The site on SulA from Atopomonas hussainii poses a mixed chemical problem. Its helices and strands expose leucines and a tryptophan, while the neighbouring loops carry acidic, basic and amide side chains. An antibody Fv must cover the hydrophobic surface without burying polar groups unpaired.

Target: MQYALSSATPQTHSAQLGLFQADATSAENRLNELSLSGSSSLSLHLLTPMLRELSAEQGDRWLTLIAPPKALNRQWLRQSGVNRERILMLVPKAGQSALQLAEQALRLGHSHTVVSFADLNSQARERLVNAATQGQSQALNVVLR

Starting Fv: VH: QVQLVQSGAEVKKPGSSVKVSCKASGYNFVKDPGHWVRQAPGQGLEWMGWILVMFDVVQYNEKFKGRVTITADKSTSTAYMELSSLRSEDTAVYYCARRRRGDEYWGQGTTVTVSS VL: DIQMTQSPSSLSASVGDRVTITCKASQNVGRVLAWYQQKPGKAPKSLISSANYLQSGVPSRFSGSGSGTDFTLTISSLQPEDFATYFCQQSYKSPYTFGQGTKVEIK

Nothing here has been measured: structures and binding effects are all model predictions. Numbering is sequential along each chain. Antibody residues are marked VH or VL, and unmarked residues are SulA's. The starting Fv is the first running best.

## Trial 1

VH V57R and VL Y92L/S94D come first. VL Tyr92 hydrogen-bonds to Asn83 and rests against Arg86, while VH Val57 grazes Leu90 and VL Ser94 grazes Glu85. The predicted grip loosens greatly. No reliable pose emerges, but leucine cannot supply tyrosine's hydrogen bond, and aspartate may repel Glu85.

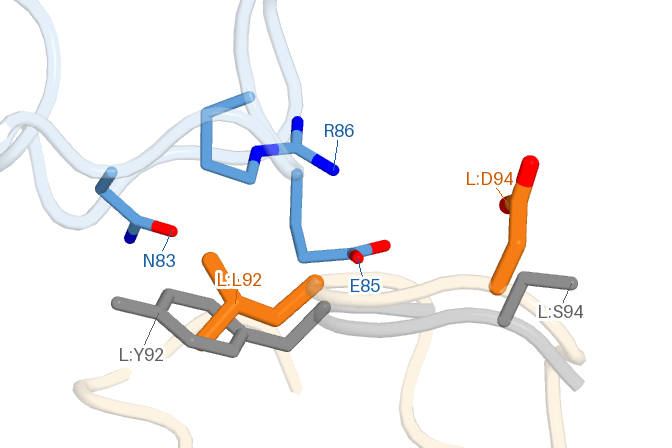
VL Y92L/S94D overlaid on the earlier pose near Asn83, Glu85 and Arg86, with old side chains gray, new ones orange and target residues blue. These views use one predicted model apiece and draw its polar contacts as dashes; some don't hold up in repeat predictions, and the text doesn't count them.

## Trial 2

VH D32N and VL R31D/S91G alter hydrogen-bonding residues: VH Asp32 bonds to His110, and the backbones of VL Arg31 and VL Ser91 to Gln58 and Arg86. The change is predicted to hurt binding badly. The pose is uncertain, though the new aspartate may suit this acidic loop poorly.

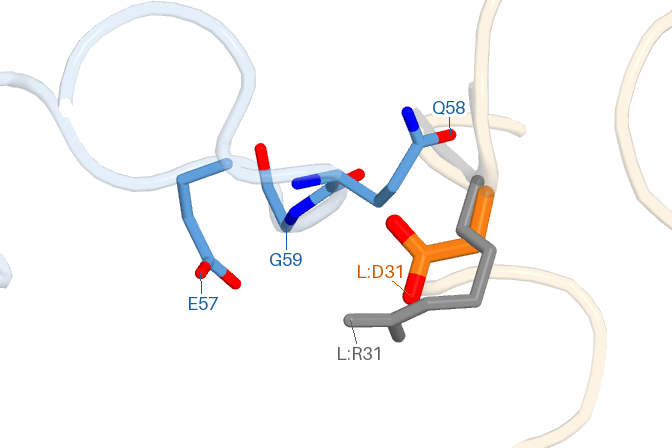
VL R31D overlaid on the earlier pose near Glu57, Gln58 and Gly59.

## Trial 3

VH K31I/P33N/D56K replaces a lysine touching Leu108 and His110, a proline against His110, and an aspartate paired with Lys93. Predicted affinity declines steeply. No dependable pose results; turning a salt bridge into a like-charge pair is one possible cause.

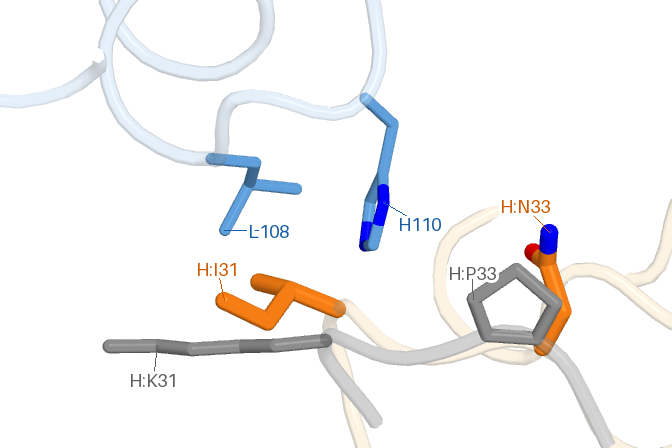
VH K31I/P33N overlaid on the earlier pose near Leu108 and His110.

## Trial 4

VH K31D/P33I/G102E revisits the lysine and proline beside His110 and replaces a glycine with no lasting contact. The modelled interface binds better, and this variant becomes the running best. VH Asp31 keeps the lysine's contacts, VH Glu102 makes none, and VH Ile33 reaches Trp62 as well as His110. The added hydrophobic packing may outweigh the lost VH Asp32 hydrogen bond and VH Asp56 salt bridge.

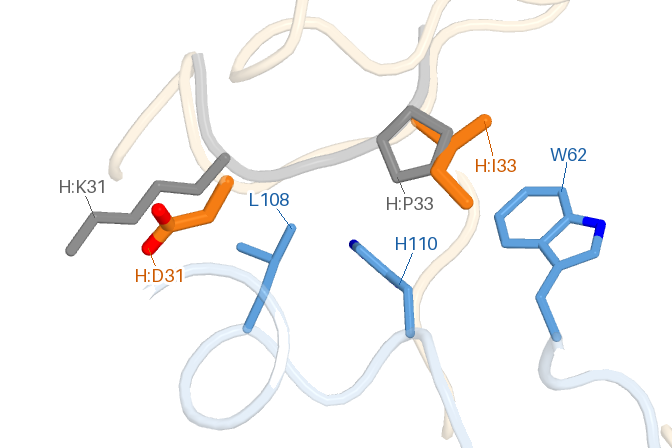
VH K31D/P33I with Trp62, Leu108 and His110.

## Trial 5

VH F55Q accompanies VL G30D/S50D/Y92H. VH Phe55 nestles among Leu90, Leu101, Gln104, Ala105 and Leu108; the VL residues hydrogen-bond to Gln58, Asp60 and Asn83, respectively. The computed grip loosens sharply. VH Gln55 retains only Leu90, VL Asp50 brings like charge to Asp60, and VL His92 loses the Asn83 bond. Vacating the hydrophobic patch is probably costly, though the edits cannot be separated.

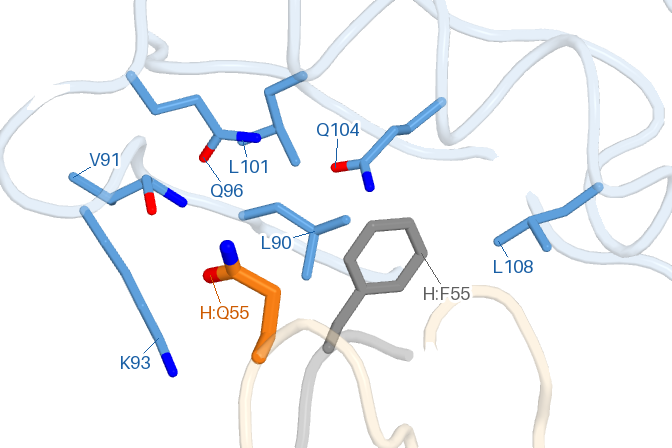
VH F55Q with Leu90, Leu101, Gln104 and Leu108.

## Trial 6

VH L52R and VL R31K/S91M replace a leucine skimming Trp62, Leu88 and His110, and the residues whose backbones bond to Gln58 and Arg86. The change hurts predicted binding severely. Both backbone bonds survive, and VH Arg52 lies against Leu88. Placing a charge on this nonpolar strand surface may be the penalty.

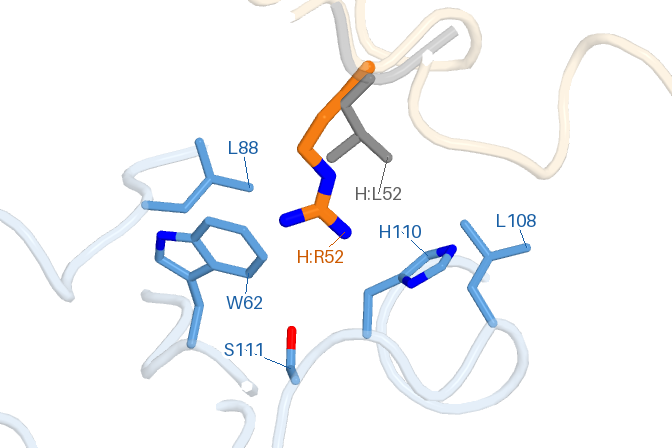
VH L52R with Trp62, Leu88 and His110.

## Trial 7

VH I33L/L52G and VL V32A/S94F act on both chains. VH Ile33 and, lightly, VH Leu52 touch Trp62 and His110; VL Val32 covers Gly59 and Asp60; the VL Ser94 backbone bonds to Glu85. Expected affinity falls far below the running best. The pose is unresolved, but glycine and alanine could leave gaps.

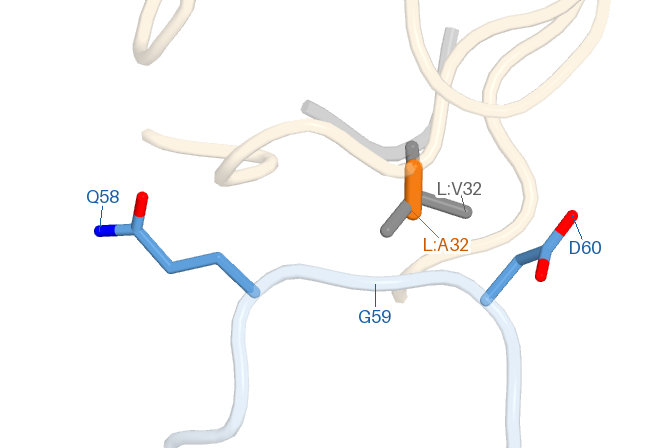
VL V32A with Gln58, Gly59 and Asp60.

## Trial 8

VH D31E/D32W/I33P edits the stretch facing Leu108, His110 and Trp62, while VL Y96F alters a residue without stable contact. The interface is predicted to bind much worse. VH Glu31 preserves its contacts, VH Trp32 meets His110, and the VH Asp56 salt bridge returns, but VH Pro33 gives up Trp62. This fits the idea that reaching Trp62 matters.

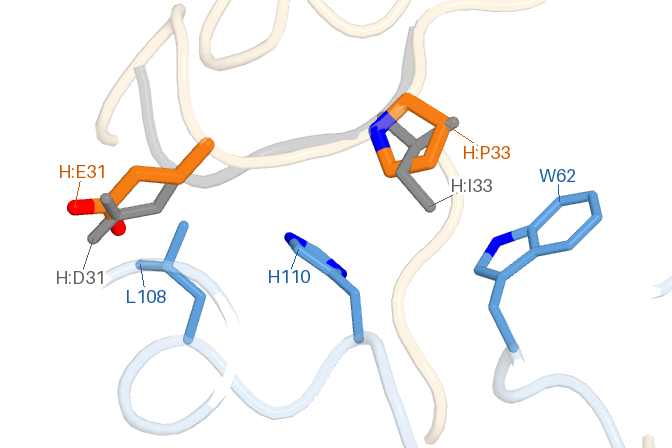
VH D31E/I33P with Trp62, Leu108 and His110.

## Trial 9

VH F55I/R101H joins VL N28T/Y92L. VH Phe55 fills the leucine-rich patch and VL Tyr92 engages Asn83 and Arg86; VL Asn28 brushes Gln58, and VH Arg101 has no firm partner. The modelled grip weakens greatly. No trustworthy pose forms; aliphatic side chains may be poor substitutes for the two broad rings.

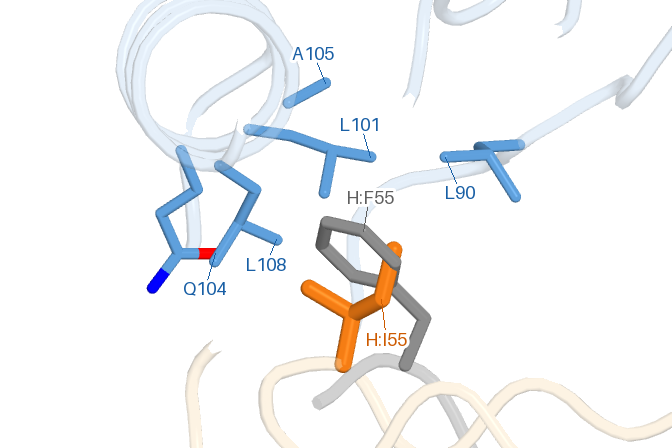
VH F55I with Leu90, Leu101, Ala105 and Leu108.

## Trial 10

VH R99K/R100L/E104K changes CDR-H3 residues that lack persistent target contacts. The change is predicted to help binding and is carried forward. VH Lys99 forms a salt bridge with Asp60, and the unedited VH Arg101 now hydrogen-bonds to the Gln134 backbone. The loop may have resettled, with these gains outweighing VH Glu102's approach to Asp60 and VH Met54's withdrawal from Gln104.

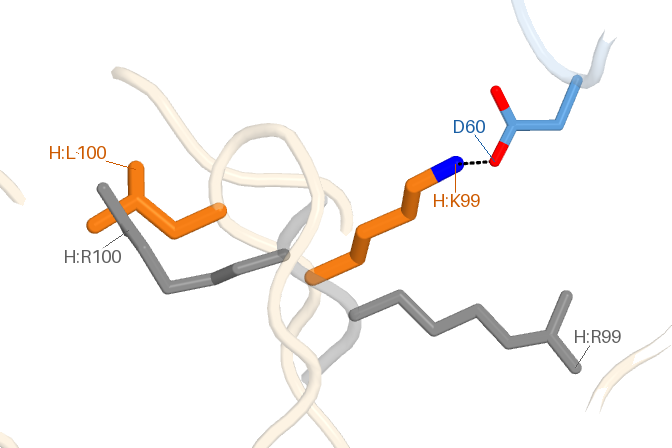
VH R99K/R100L with Asp60.

## Trial 11

VH D31S/D32N and VL G30H/S50T come next. VH Asp31 contacts Leu108 and His110, VH Asp32 skims His110, and VL Gly30 and VL Ser50 bond to Gln58 and Asp60. Computed affinity declines sharply. VH Ser31 loses the Leu108 packing, both VL hydrogen bonds disappear, and VH Arg101 releases Gln134. These losses probably add up.

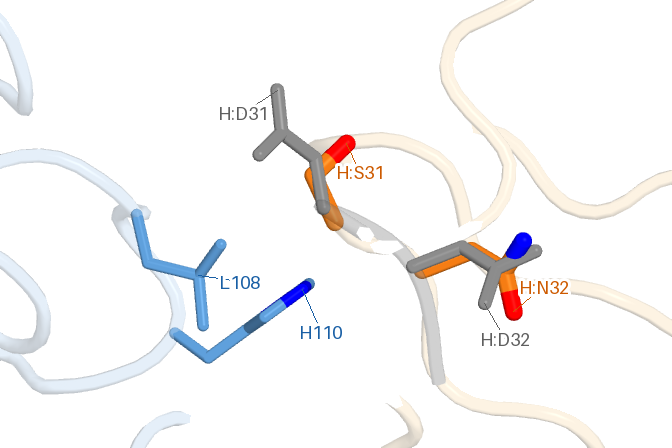
VH D31S/D32N with Leu108 and His110.

## Trial 12

VH L52I/R101W and VL S50H replace a leucine lightly touching Leu88, Leu108 and His110, and the hydrogen-bond partners of Gln134 and Asp60. The modelled interface binds far worse. VH Ile52 settles against Trp62 and Leu88, but both hydrogen bonds go, as do backbone bonds to Gln58 and Glu85. Extra packing apparently cannot repay them.

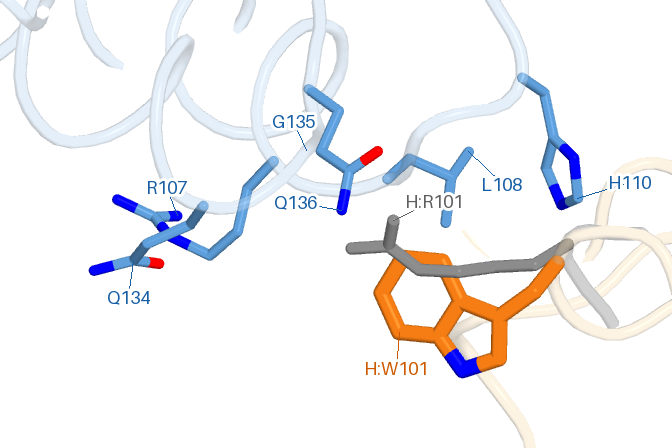
VH R101W with Leu108, His110 and Gln134.

## Trial 13

VH V57D and VL S91A/Y92T alter the valine beside Leu90 and the pair holding Arg86 and Asn83. The predicted grip loosens. VL Ala91 keeps its backbone bond, but VL Thr92 only skims the loop, probably being too short to replace tyrosine. VH Asp57 also brings charge near Leu88 and Leu90.

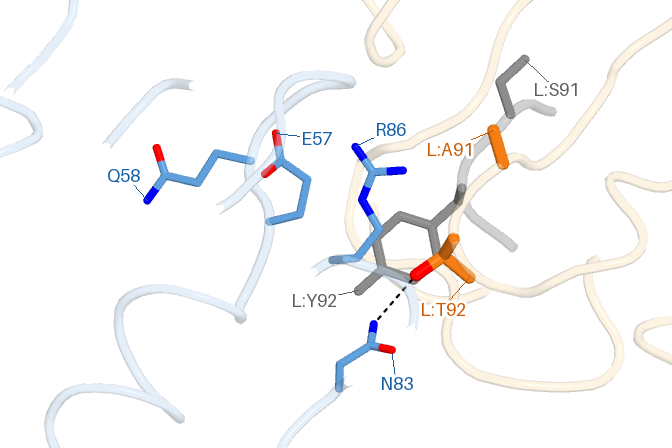
VL S91A/Y92T with Asn83 and Arg86.

## Trial 14

VH R101N and VL G30S/S91P replace residues bonded to Gln134, Gln58 and Arg86, respectively. The change is expected to hurt binding greatly. All three bonds vanish, along with those from VL Arg31 and VL Ser50. Asparagine probably lacks the reach, and proline may distort the CDR-L3 backbone.

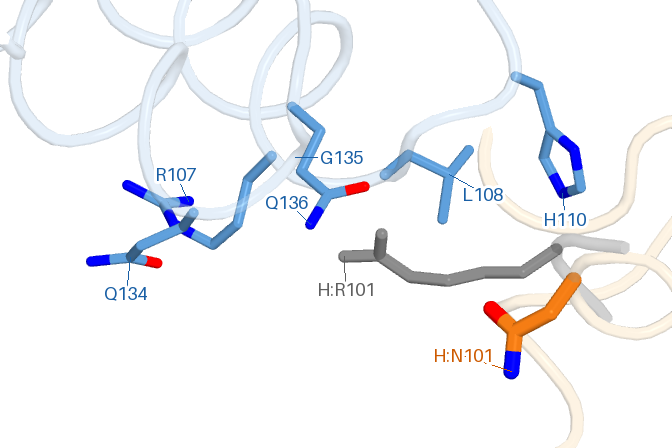
VH R101N with Arg107, His110 and Gln134.

## Trial 15

VH M54E/R101Y and VL N28Q change the methionine on Leu108, the arginine bonded to Gln134, and the asparagine brushing Gln58. Predicted affinity drops steeply. VH Glu54 keeps Leu108 and gains a bond to Gln104, but VH Tyr101 loses Gln134 and VL Gln28 adds nothing. That loss and a carboxylate against leucine may both contribute.

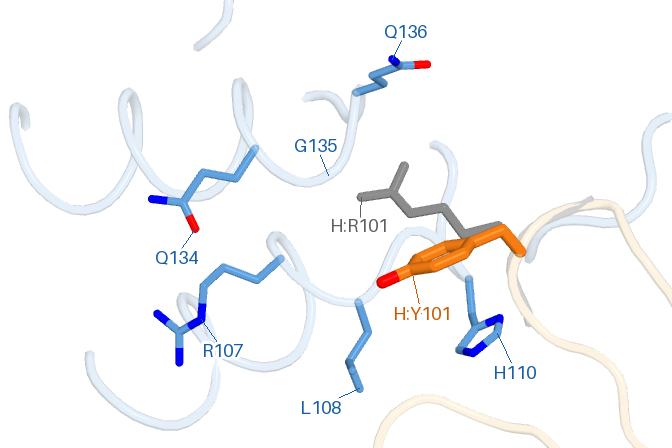
VH R101Y with Leu108, His110 and Gln134.

## Trial 16

VH R101M and VL N28T/S50K again replace the partners of Gln134 and Asp60 and the asparagine near Gln58. The computed interface binds worse. VH Met101 is long but cannot donate a side-chain hydrogen bond, and VL Thr28 loses contact. VL Lys50 touches Asp60 without a salt bridge, suggesting that opposite charge alone is insufficient.

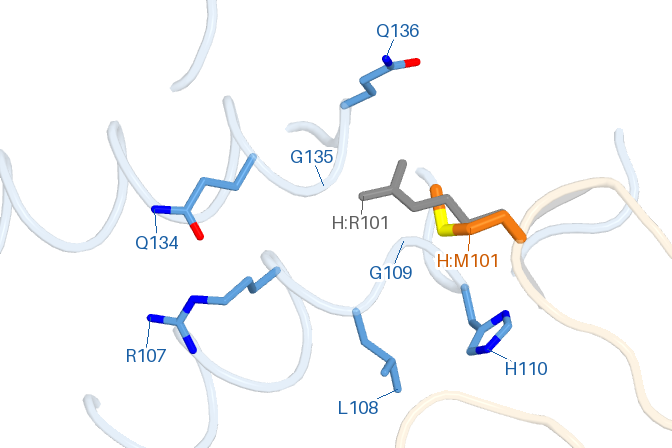
VH R101M with Leu108, His110 and Gln134.

## Trial 17

VH F29I/V30A/V58I and VL Y53R alter peripheral residues, of which only VH Val30 grazes the target, at Leu108. The predicted grip tightens, giving a new running best. The edited residues gain no contacts, so the cause is unclear and may be indirect. Elsewhere, VH Arg101 adds a bond to the Arg107 backbone and VL Ser50 one to the Asp60 backbone. VH Glu102 moves away from Asp60, while VL Tyr92 loses its backbone bond to Arg86.

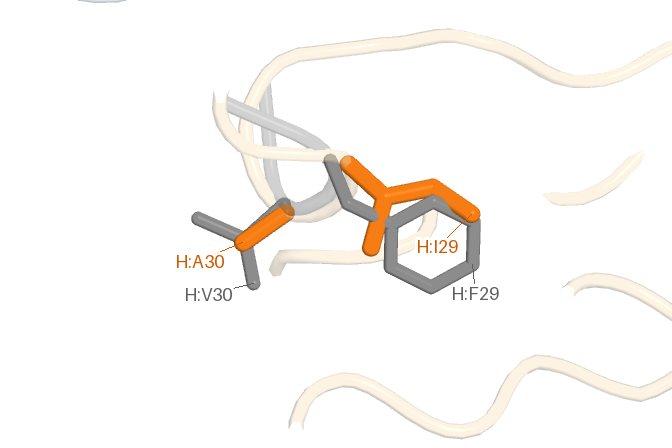
VH F29I/V30A, with no target residue close enough to be drawn.

## What the site asks for

The overall best carries the edits of trials 4, 10 and 17. It has a confidently modelled interface and is predicted to bind far better than the start.

Final Fv: VH: QVQLVQSGAEVKKPGSSVKVSCKASGYNIADDIGHWVRQAPGQGLEWMGWILVMFDVIQYNEKFKGRVTITADKSTSTAYMELSSLRSEDTAVYYCARKLREDKYWGQGTTVTVSS VL: DIQMTQSPSSLSASVGDRVTITCKASQNVGRVLAWYQQKPGKAPKSLISSANRLQSGVPSRFSGSGSGTDFTLTISSLQPEDFATYFCQQSYKSPYTFGQGTKVEIK

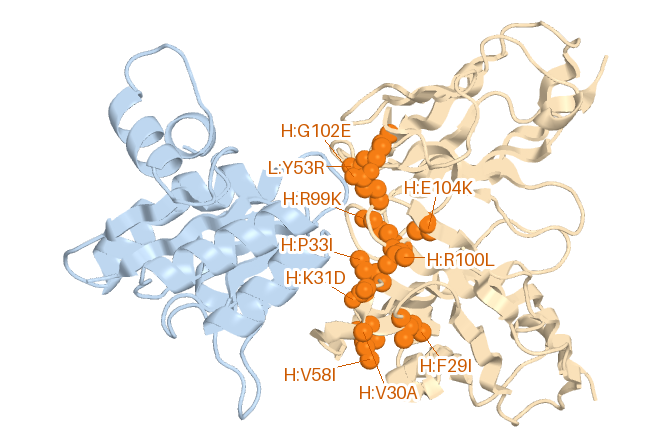
The final complex, with SulA pale blue, the Fv pale orange and side chains that differ from the start as orange spheres.

No edit was tried alone, so these preferences are inferred. The predictions favor a hydrophobic centre: an aromatic ring at VH 55 in the Leu90, Leu101 and Leu108 patch, VH Met54 on Leu108, and VH Trp50 and VH Ile33 against Trp62.

Around it they favor well-placed polar partners. VH Lys99 and the small hydroxyl of VL Ser50 engage Asp60, VH Arg101 reaches the backbones of Arg107 and Gln134, and VL Tyr92 bonds to Asn83. Backbone bonds from VH 31, VL 31 and VL 91 hold His110, Gln58 and Arg86.

The predictions argue against new charges on the leucine-rich surface, added acids facing Asp60 or Glu85, smaller side chains at VH 55 or VL 92, and trading away the hydrogen bonds of VH Arg101 or VL Ser50.